An aspartate on a helix of the target, a histidine phosphatase family protein from Amycolatopsis, sat in an acidic stretch of the binding site, with the nanobody's second binding loop (CDR2) gathered around it.

Target sequence: MDAPRRLIVVRHAKSDWTDDLPDHDRPLAPRGLRAAPKLGRWLVDAGYVPELVFCSTARRTRETWQHVAGELPAAPPVTFDEDLYGADVPELLNAASRTPPEVTAVALVAHEPGVSDLTLHLAGHGDDTRAVQVKFPTGAAAVLETTDPWDALAAAKLVAFFRPREA

Starting nanobody (VHH): QLQLVESGGGLVQAGGSLRLSCTASGSTSKMGWFRQGPGKEREFVASINRSGRYKYYADSVKGRFTISRDNAKNTLYLQMNSLKSEDTAVYYCAAREPGSEGRDFDHWGKGTRVTVSS

Backbone model:
Amino acid sequence: MDAPRRLIVVRHAKSDWTDDLPDHDRPLAPRGLRAAPKLGRWLVDAGYVPELVFCSTARRTRETWQHVAGELPAAPPVTFDEDLYGADVPELLNAASRTPPEVTAVALVAHEPGVSDLTLHLAGHGDDTRAVQVKFPTGAAAVLETTDPWDALAAAKLVAFFRPREA
Amino acid sequence: QLQLVESGGGLVQAGGSLRLSCTASGSTSKMGWFRQGPGKEREFVASINRSGRYKYYADSVKGRFTISRDNAKNTLYLQMNSLKSEDTAVYYCAAREPGSEGRDFDHWGKGTRVTVSS
């Protein structure tokens, strides 16, 4: 009996807006640094620790995952991919397609609007995705489950949506 | 303010070829080409991601048009082959600014006219 495949779609945590840096090099803001570990702890507590990670090369996505991974029992392998910087659905799907078939949980660490669009592309625009339709906040993660192979993701169910400020 | 300037439009006979260019005044993320034919709504033609590795085409132009970019020159290209009268339109360059969180392209050129005669 095959375990379902999990795709964890992560939007980077709150970034610092400084005019001195190119967008790619903007760091996390202090609020973002405090939020990112919350996602890591949630992934452990909820049982959604990924086995493999694809992360945008942008500084804010790299820093987000660094602080998330610091809370995991063991840091999974990470591939940094420049095509995830500002990626839309096709680039995000292409990254996930590189996942080996024996891997059952993978995370994509990327940016809006791609993280919302991918989540809704796979899970639909129904009642179960209403929170994503409203807003995918910085530092949030959508957990999608599917029986599709990684190279032919077409549909998934949104099984959890973590938001750092849930109250 | 990011500016986009198209060039390369003109009159060409059906079956002919034409290459459009679009020069951006600064860095861009995703870029694309749209067109608006007489009495028609603007329609998507092609797009290309920031690195140039992934290219997407409308069904009506697949196999005939090739999008490409040269990031060192901040220039986007559209090679149009096997042109048909239906390709007659004003062609617009579009770009998304790096770090944009919107779904749409942020900046648009003024367009370049392509006329395909029989």

The complexes were all modelled, and each effect on binding was estimated from those models rather than measured. Numbering runs sequentially along each chain, with no antibody scheme. Each candidate was built on and compared with the parent sequence, meaning the best design up to that point.

The first candidate carried Y56W. Binder Tyr56, just past CDR2, had rested against target Pro90 and hydrogen bonded to Glu91. Predicted binding was weaker, and the mutation was dropped. The model could not place this nanobody reliably, so there were no new contacts to trust. Tryptophan is bulkier and lacks the hydroxyl, which may have spoiled the pairing with Glu91.

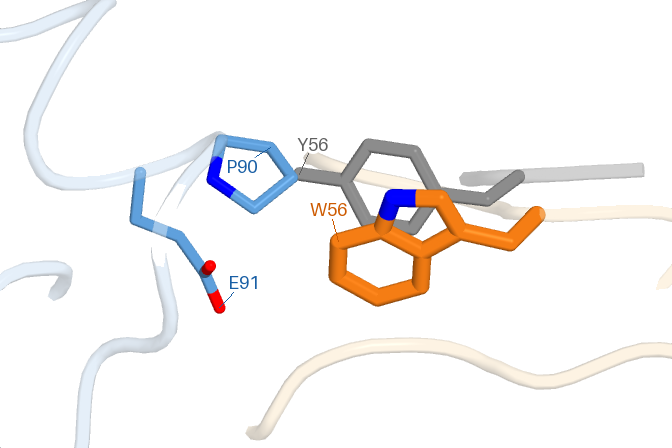
Y56W beside target Pro90 and Glu91, with the old side chain in gray, the new one in orange and target residues in blue. Each close-up shows one of several predicted models, with close polar atoms joined by dashes; the text counts only contacts that most of the models share.

Y54T put a short, branched side chain in CDR2, where binder Tyr54 had lain across target Asp83, Glu91 and Asn94 and hydrogen bonded to the asparagine. It weakened predicted binding and was set aside. The pose became uncertain, plausibly because threonine kept a hydroxyl but could not cover the surface that the ring had.

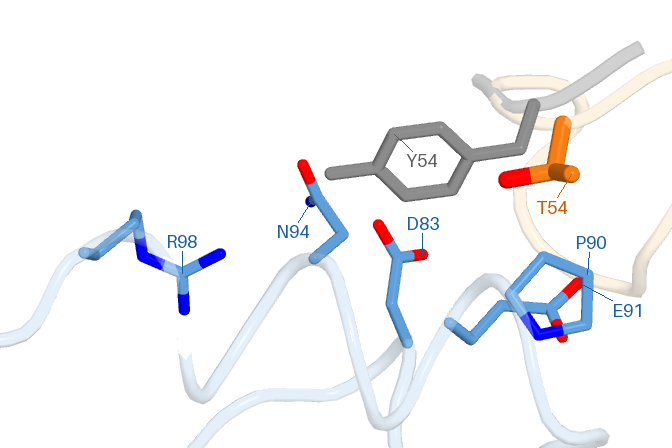
Y54T with target Asp83, Pro90, Glu91, Asn94 and Arg98.

In the third binding loop, CDR3, S100M replaced a serine that only grazed target Glu112. Predicted binding came out much weaker, so the serine stayed. No dependable pose emerged, and losing so faint a contact did not explain the size of the effect.

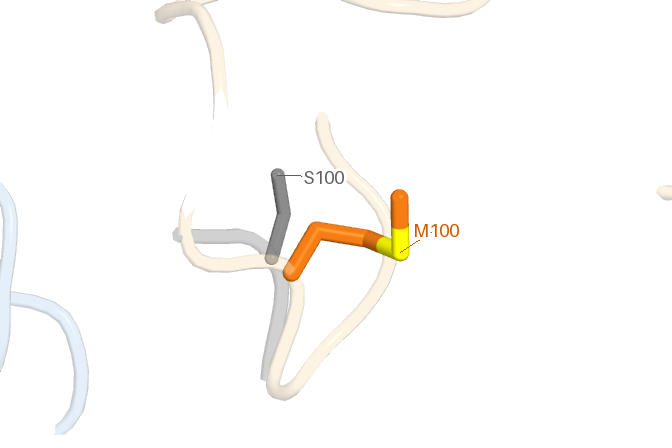
S100M on the binder, with no target residue near enough to be drawn.

Binder Arg103, also in CDR3, leaned on target Pro113 and formed a salt bridge with Asp117. With R103F, predicted binding was far weaker, and the parent sequence stood. The complex had no well-defined arrangement. A phenyl ring can stack on proline but cannot pair with a carboxylate, so the missing charge was a likely cause.

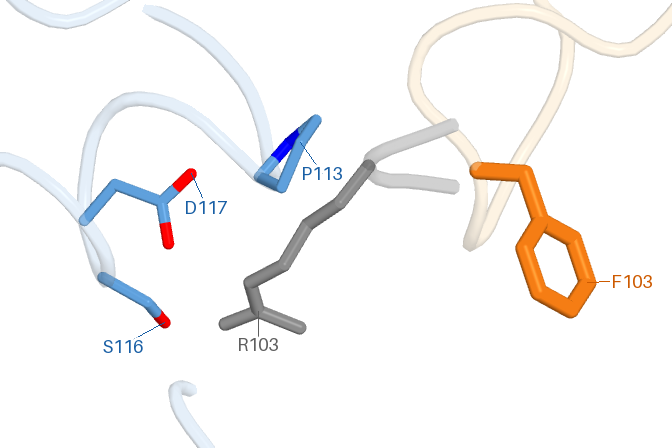
R103F laid onto the parent's pose, near target Pro113, Ser116 and Asp117.

One candidate combined S51N, R53V, P98Y and G102D. In CDR2, Ser51 had hydrogen bonded to target Asp83, and Arg53 had formed a salt bridge with it. In CDR3, Pro98 had brushed target Asp23 and Tyr85, while Gly102 had just reached Pro113. The set made predicted binding much weaker and was discarded. The model found no reliable placement. Removing a positive charge and adding a negative one probably suited this acidic surface poorly, though no single mutation could be blamed.

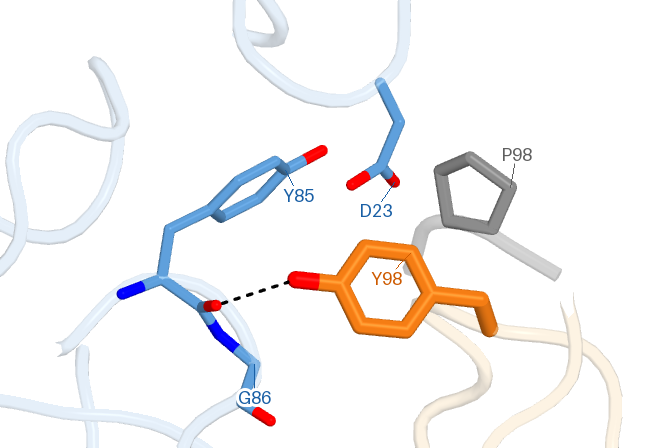
P98Y, one mutation of the set, with target Asp23, Tyr85 and Gly86.

E101L exchanged an acid for a hydrocarbon of similar size. Binder Glu101 had made a salt bridge with Arg11, on a target strand, and had lain against Glu112 in a target loop. Predicted binding became much weaker, and glutamate was retained. The pose was unresolved, but leucine had no way to pair with Arg11, a positive spot in a mostly negative site, which probably accounted for the loss.

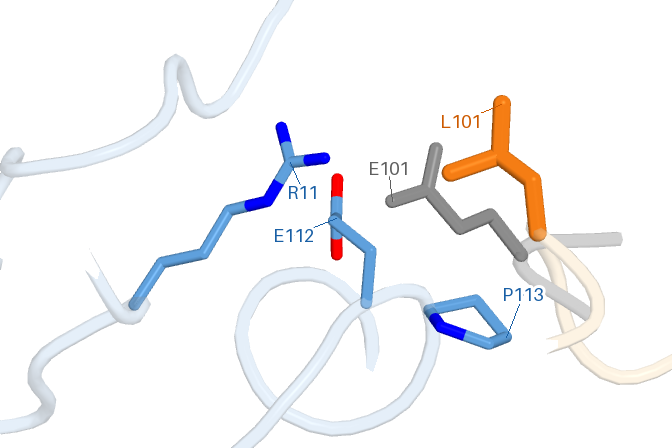
E101L superimposed on the parent's pose, with target Arg11, Glu112 and Pro113.

N49T, S51T, S100Y and D106R were tested together. Binder Asn49 and Ser51 had each hydrogen bonded to target Asp83, Ser100 had skimmed Glu112, and Asp106 had made no lasting contact with the target. Predicted binding was stronger, and this candidate became the parent sequence.

Thr51 kept the hydrogen bond to target Asp83 while also pressing against Glu82 and Asp83, and Thr49 traded its hydrogen bond for contact with Glu91. Neither Tyr100 nor Arg106 touched the target consistently. Elsewhere, binder Lys30 gained a salt bridge with target Glu91, and binder Arg53 came close to the like charge of target Arg98. The extra methyl group at position 51 may have helped, as may the more positive overall charge, but their contributions could not be separated.

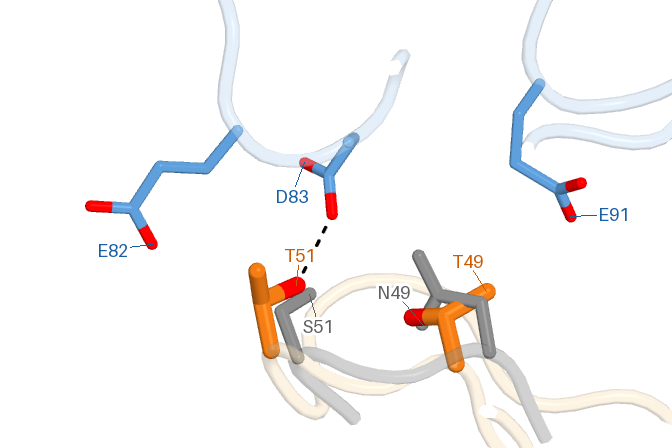
S51T and N49T with target Glu82, Asp83 and Glu91.

On that new background, E101Y placed a phenol where the binder's glutamate had paired with target Arg11 and touched Glu112. The result was far weaker predicted binding, so it was not kept. The nanobody again lacked a convincing pose. With leucine and tyrosine both faring badly, the simplest reading was that this position needed its negative charge.

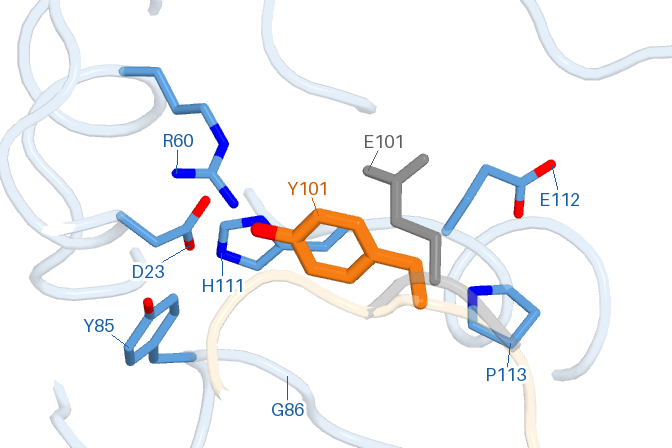
E101Y laid onto the parent's pose, among target residues including Asp23, Arg60, Tyr85 and Glu112.

Y56H tried a smaller ring in place of the binder tyrosine that met target Pro90 and Glu91. This candidate was predicted to bind more weakly, and Tyr56 remained. His56 made no persistent contact with the target. Hydrogen bonds appeared from binder Tyr54 to target Asn94 and from binder Glu101 to target His12, and binder Arg53 no longer sat near target Arg98, but these changes did not compensate. Taken with the tryptophan result, this suggested that tyrosine had the particular reach and shape to engage both Pro90 and Glu91.

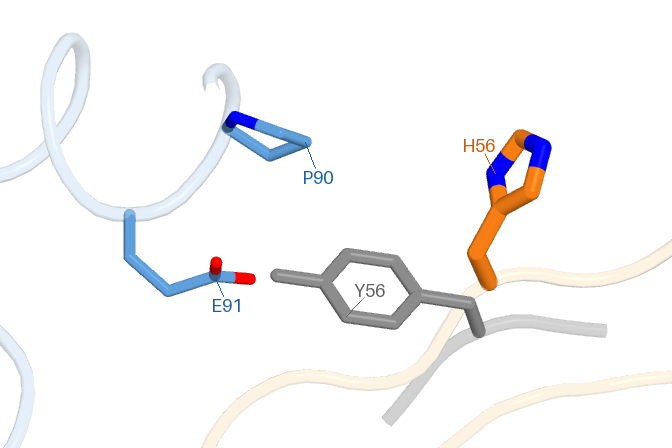
Y56H next to target Pro90 and Glu91.

R50K swapped one basic side chain for another in CDR2, where Arg50 had formed a salt bridge with target Glu82 and lain against Tyr85. Predicted binding was much weaker, leaving the parent sequence unchanged. Lys50 made only glancing contact with target Glu82 and Asp83.

The surrounding interface shifted too. Among the gains, binder Thr49 hydrogen bonded to target Asp83 and binder Arg53 paired with Asp81. Among the losses, binder Gly99 gave up its backbone hydrogen bond to target Asp23, and binder Glu101 came away from Glu112. Charge alone seemed insufficient, perhaps because arginine's flat guanidinium group can bind a carboxylate while resting on an aromatic ring.

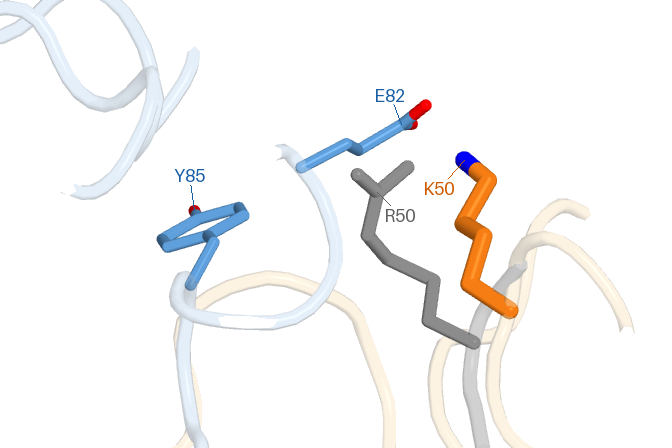
R50K with target Glu82 and Tyr85.

Y54F removed the hydroxyl from binder Tyr54, which in this parent contacted target Asp83 and Asn94 without its original hydrogen bond. The mutation strengthened predicted binding and was carried forward. Phe54 kept those contacts and also settled against target Glu91. Set beside the threonine result, this pointed to the ring as the useful part. A hydroxyl with no partner can be costly to pull out of water, which may be why phenylalanine did better.

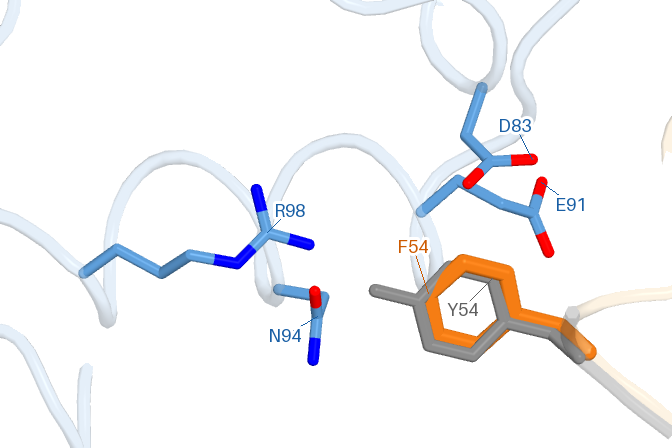
Y54F with target Asp83, Glu91, Asn94 and Arg98.

Another candidate brought together K30D, R50M, F54H and P98N. Lys30, in the binder's first loop, had formed salt bridges with target Asp88 and Glu91. Arg50 had held both the side chain and backbone of target Glu82 while touching Tyr85. Phe54 had covered target Asp83, Glu91 and Asn94, and Pro98 had lightly met Asp23 and Tyr85. Far weaker predicted binding followed, and none of these mutations was kept. No trustworthy pose remained. Turning a lysine into an acid opposite target acids, while also neutralizing Arg50, was a likely source of trouble, although the effects were not isolated.

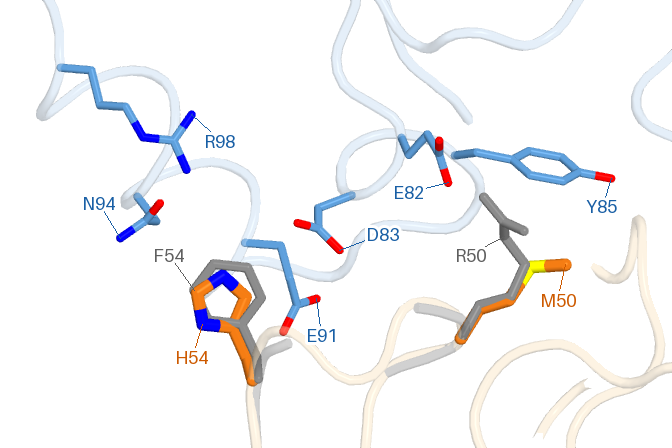
F54H and R50M overlaid on the parent's pose, with target residues including Glu82, Asp83, Tyr85, Glu91 and Asn94.

G102S added a small side chain in CDR3, where the glycine had made marginal contact with target Pro113. Binding was predicted to be much weaker, so glycine stayed. Ser102 touched Pro113 just as lightly, and binder Arg103 lost its close packing against target Asp117. That small change hardly explained the outcome. Glycine allows backbone angles that other residues resist, and the loop may have depended on them.

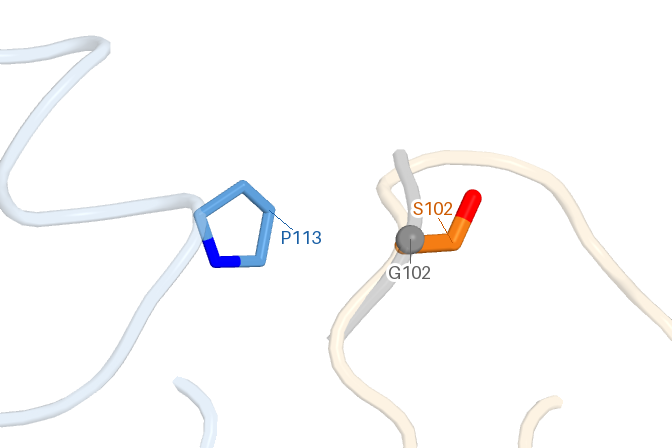
G102S beside target Pro113.

T49N returned binder position 49 to its starting residue, replacing a threonine that sat against target Glu91. Predicted binding grew stronger, and the candidate took over as the parent sequence. Asn49 regained its hydrogen bond to target Asp83, while binder Lys30 lost its salt bridge to Glu91 and binder Arg103 lost its packing on Asp117 but kept their salt bridge. The hydrogen bond apparently outweighed those losses, which suggested that N49T had been a passenger in the earlier combination.

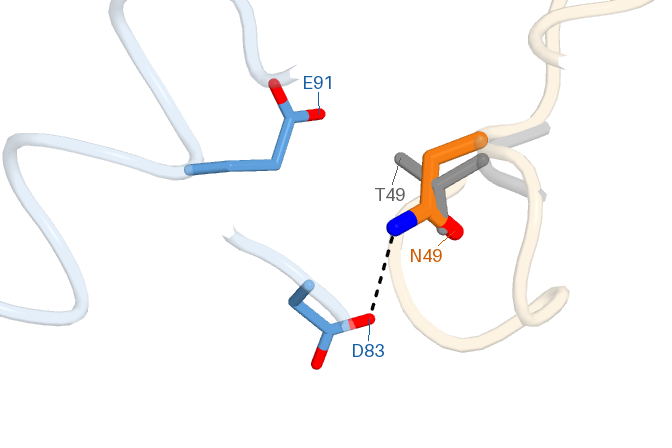
T49N with target Asp83 and Glu91.

T51K, Y56W, E101Y and R103Q were then applied as a group. Binder Thr51 had contacted target Glu82 and hydrogen bonded to Asp83, and binder Tyr56 had engaged Pro90 and Glu91. In CDR3, Glu101 and Arg103 had formed salt bridges with target Arg11 and Asp117, respectively. Predicted binding was far weaker, and the group was rejected. The model could not settle on a pose. Y56W and E101Y had each been unfavorable alone, so they probably contributed, while the separate effects of T51K and R103Q remained unknown.

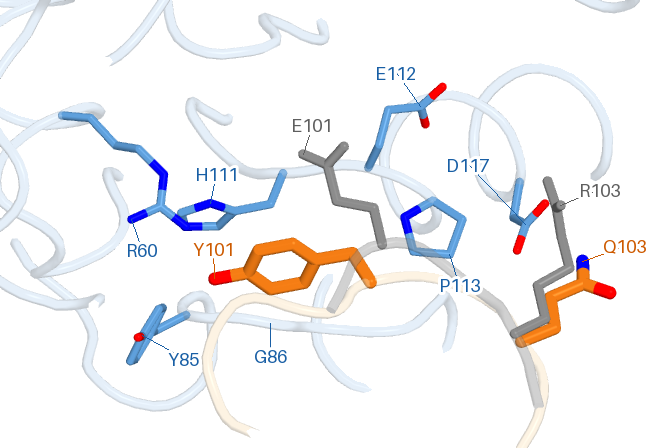
E101Y and R103Q laid onto the parent's pose, with target residues including Arg60, Tyr85, Glu112, Pro113 and Asp117.

The best design of the series was the T49N candidate, which differed from the start by S51T, Y54F, S100Y and D106R. Its interface was modelled with confidence, and its predicted binding was much stronger than that of the starting nanobody.

Final sequence: QLQLVESGGGLVQAGGSLRLSCTASGSTSKMGWFRQGPGKEREFVASINRTGRFKYYADSVKGRFTISRDNAKNTLYLQMNSLKSEDTAVYYCAAREPGYEGRDFRHWGKGTRVTVSS

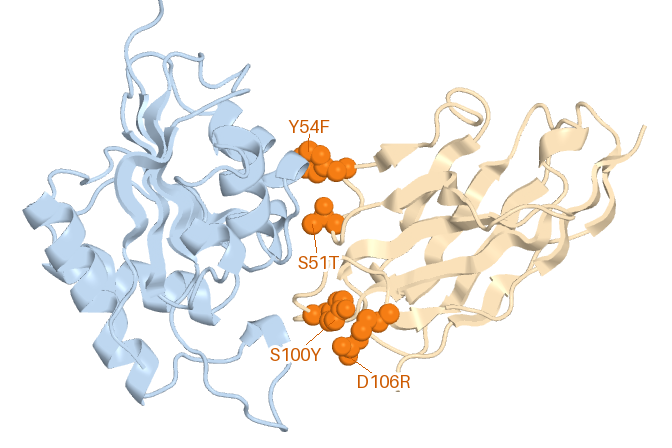
The whole final complex, with the target in pale blue, the binder in pale orange and the side chains that differ from the start as orange spheres.

Overall, the predictions favored a binder that met this target's acids with positive charges and hydrogen bond donors. Binder Asn49, Thr51 and Arg53 surrounded target Asp83, while Lys30 and Arg96 paired with target Asp88. Arginine was preferred over lysine at binder position 50, facing Glu82 and Tyr85, and over phenylalanine at 103, facing Asp117. The charge preference reversed at binder position 101, where glutamate met target Arg11. Along the target helix bearing Pro90, Glu91 and Asn94, the models favored phenylalanine at binder position 54 and tyrosine at 56.

The changes to avoid, by the same predictions, were removing the charge at binder position 101 or 103, losing the ring at 54, putting tryptophan or histidine at 56, and treating lysine as a substitute for Arg50. Methionine at 100 and serine at 102 were also strongly disfavored, so even CDR3 positions that scarcely met the target could not be assumed free to vary.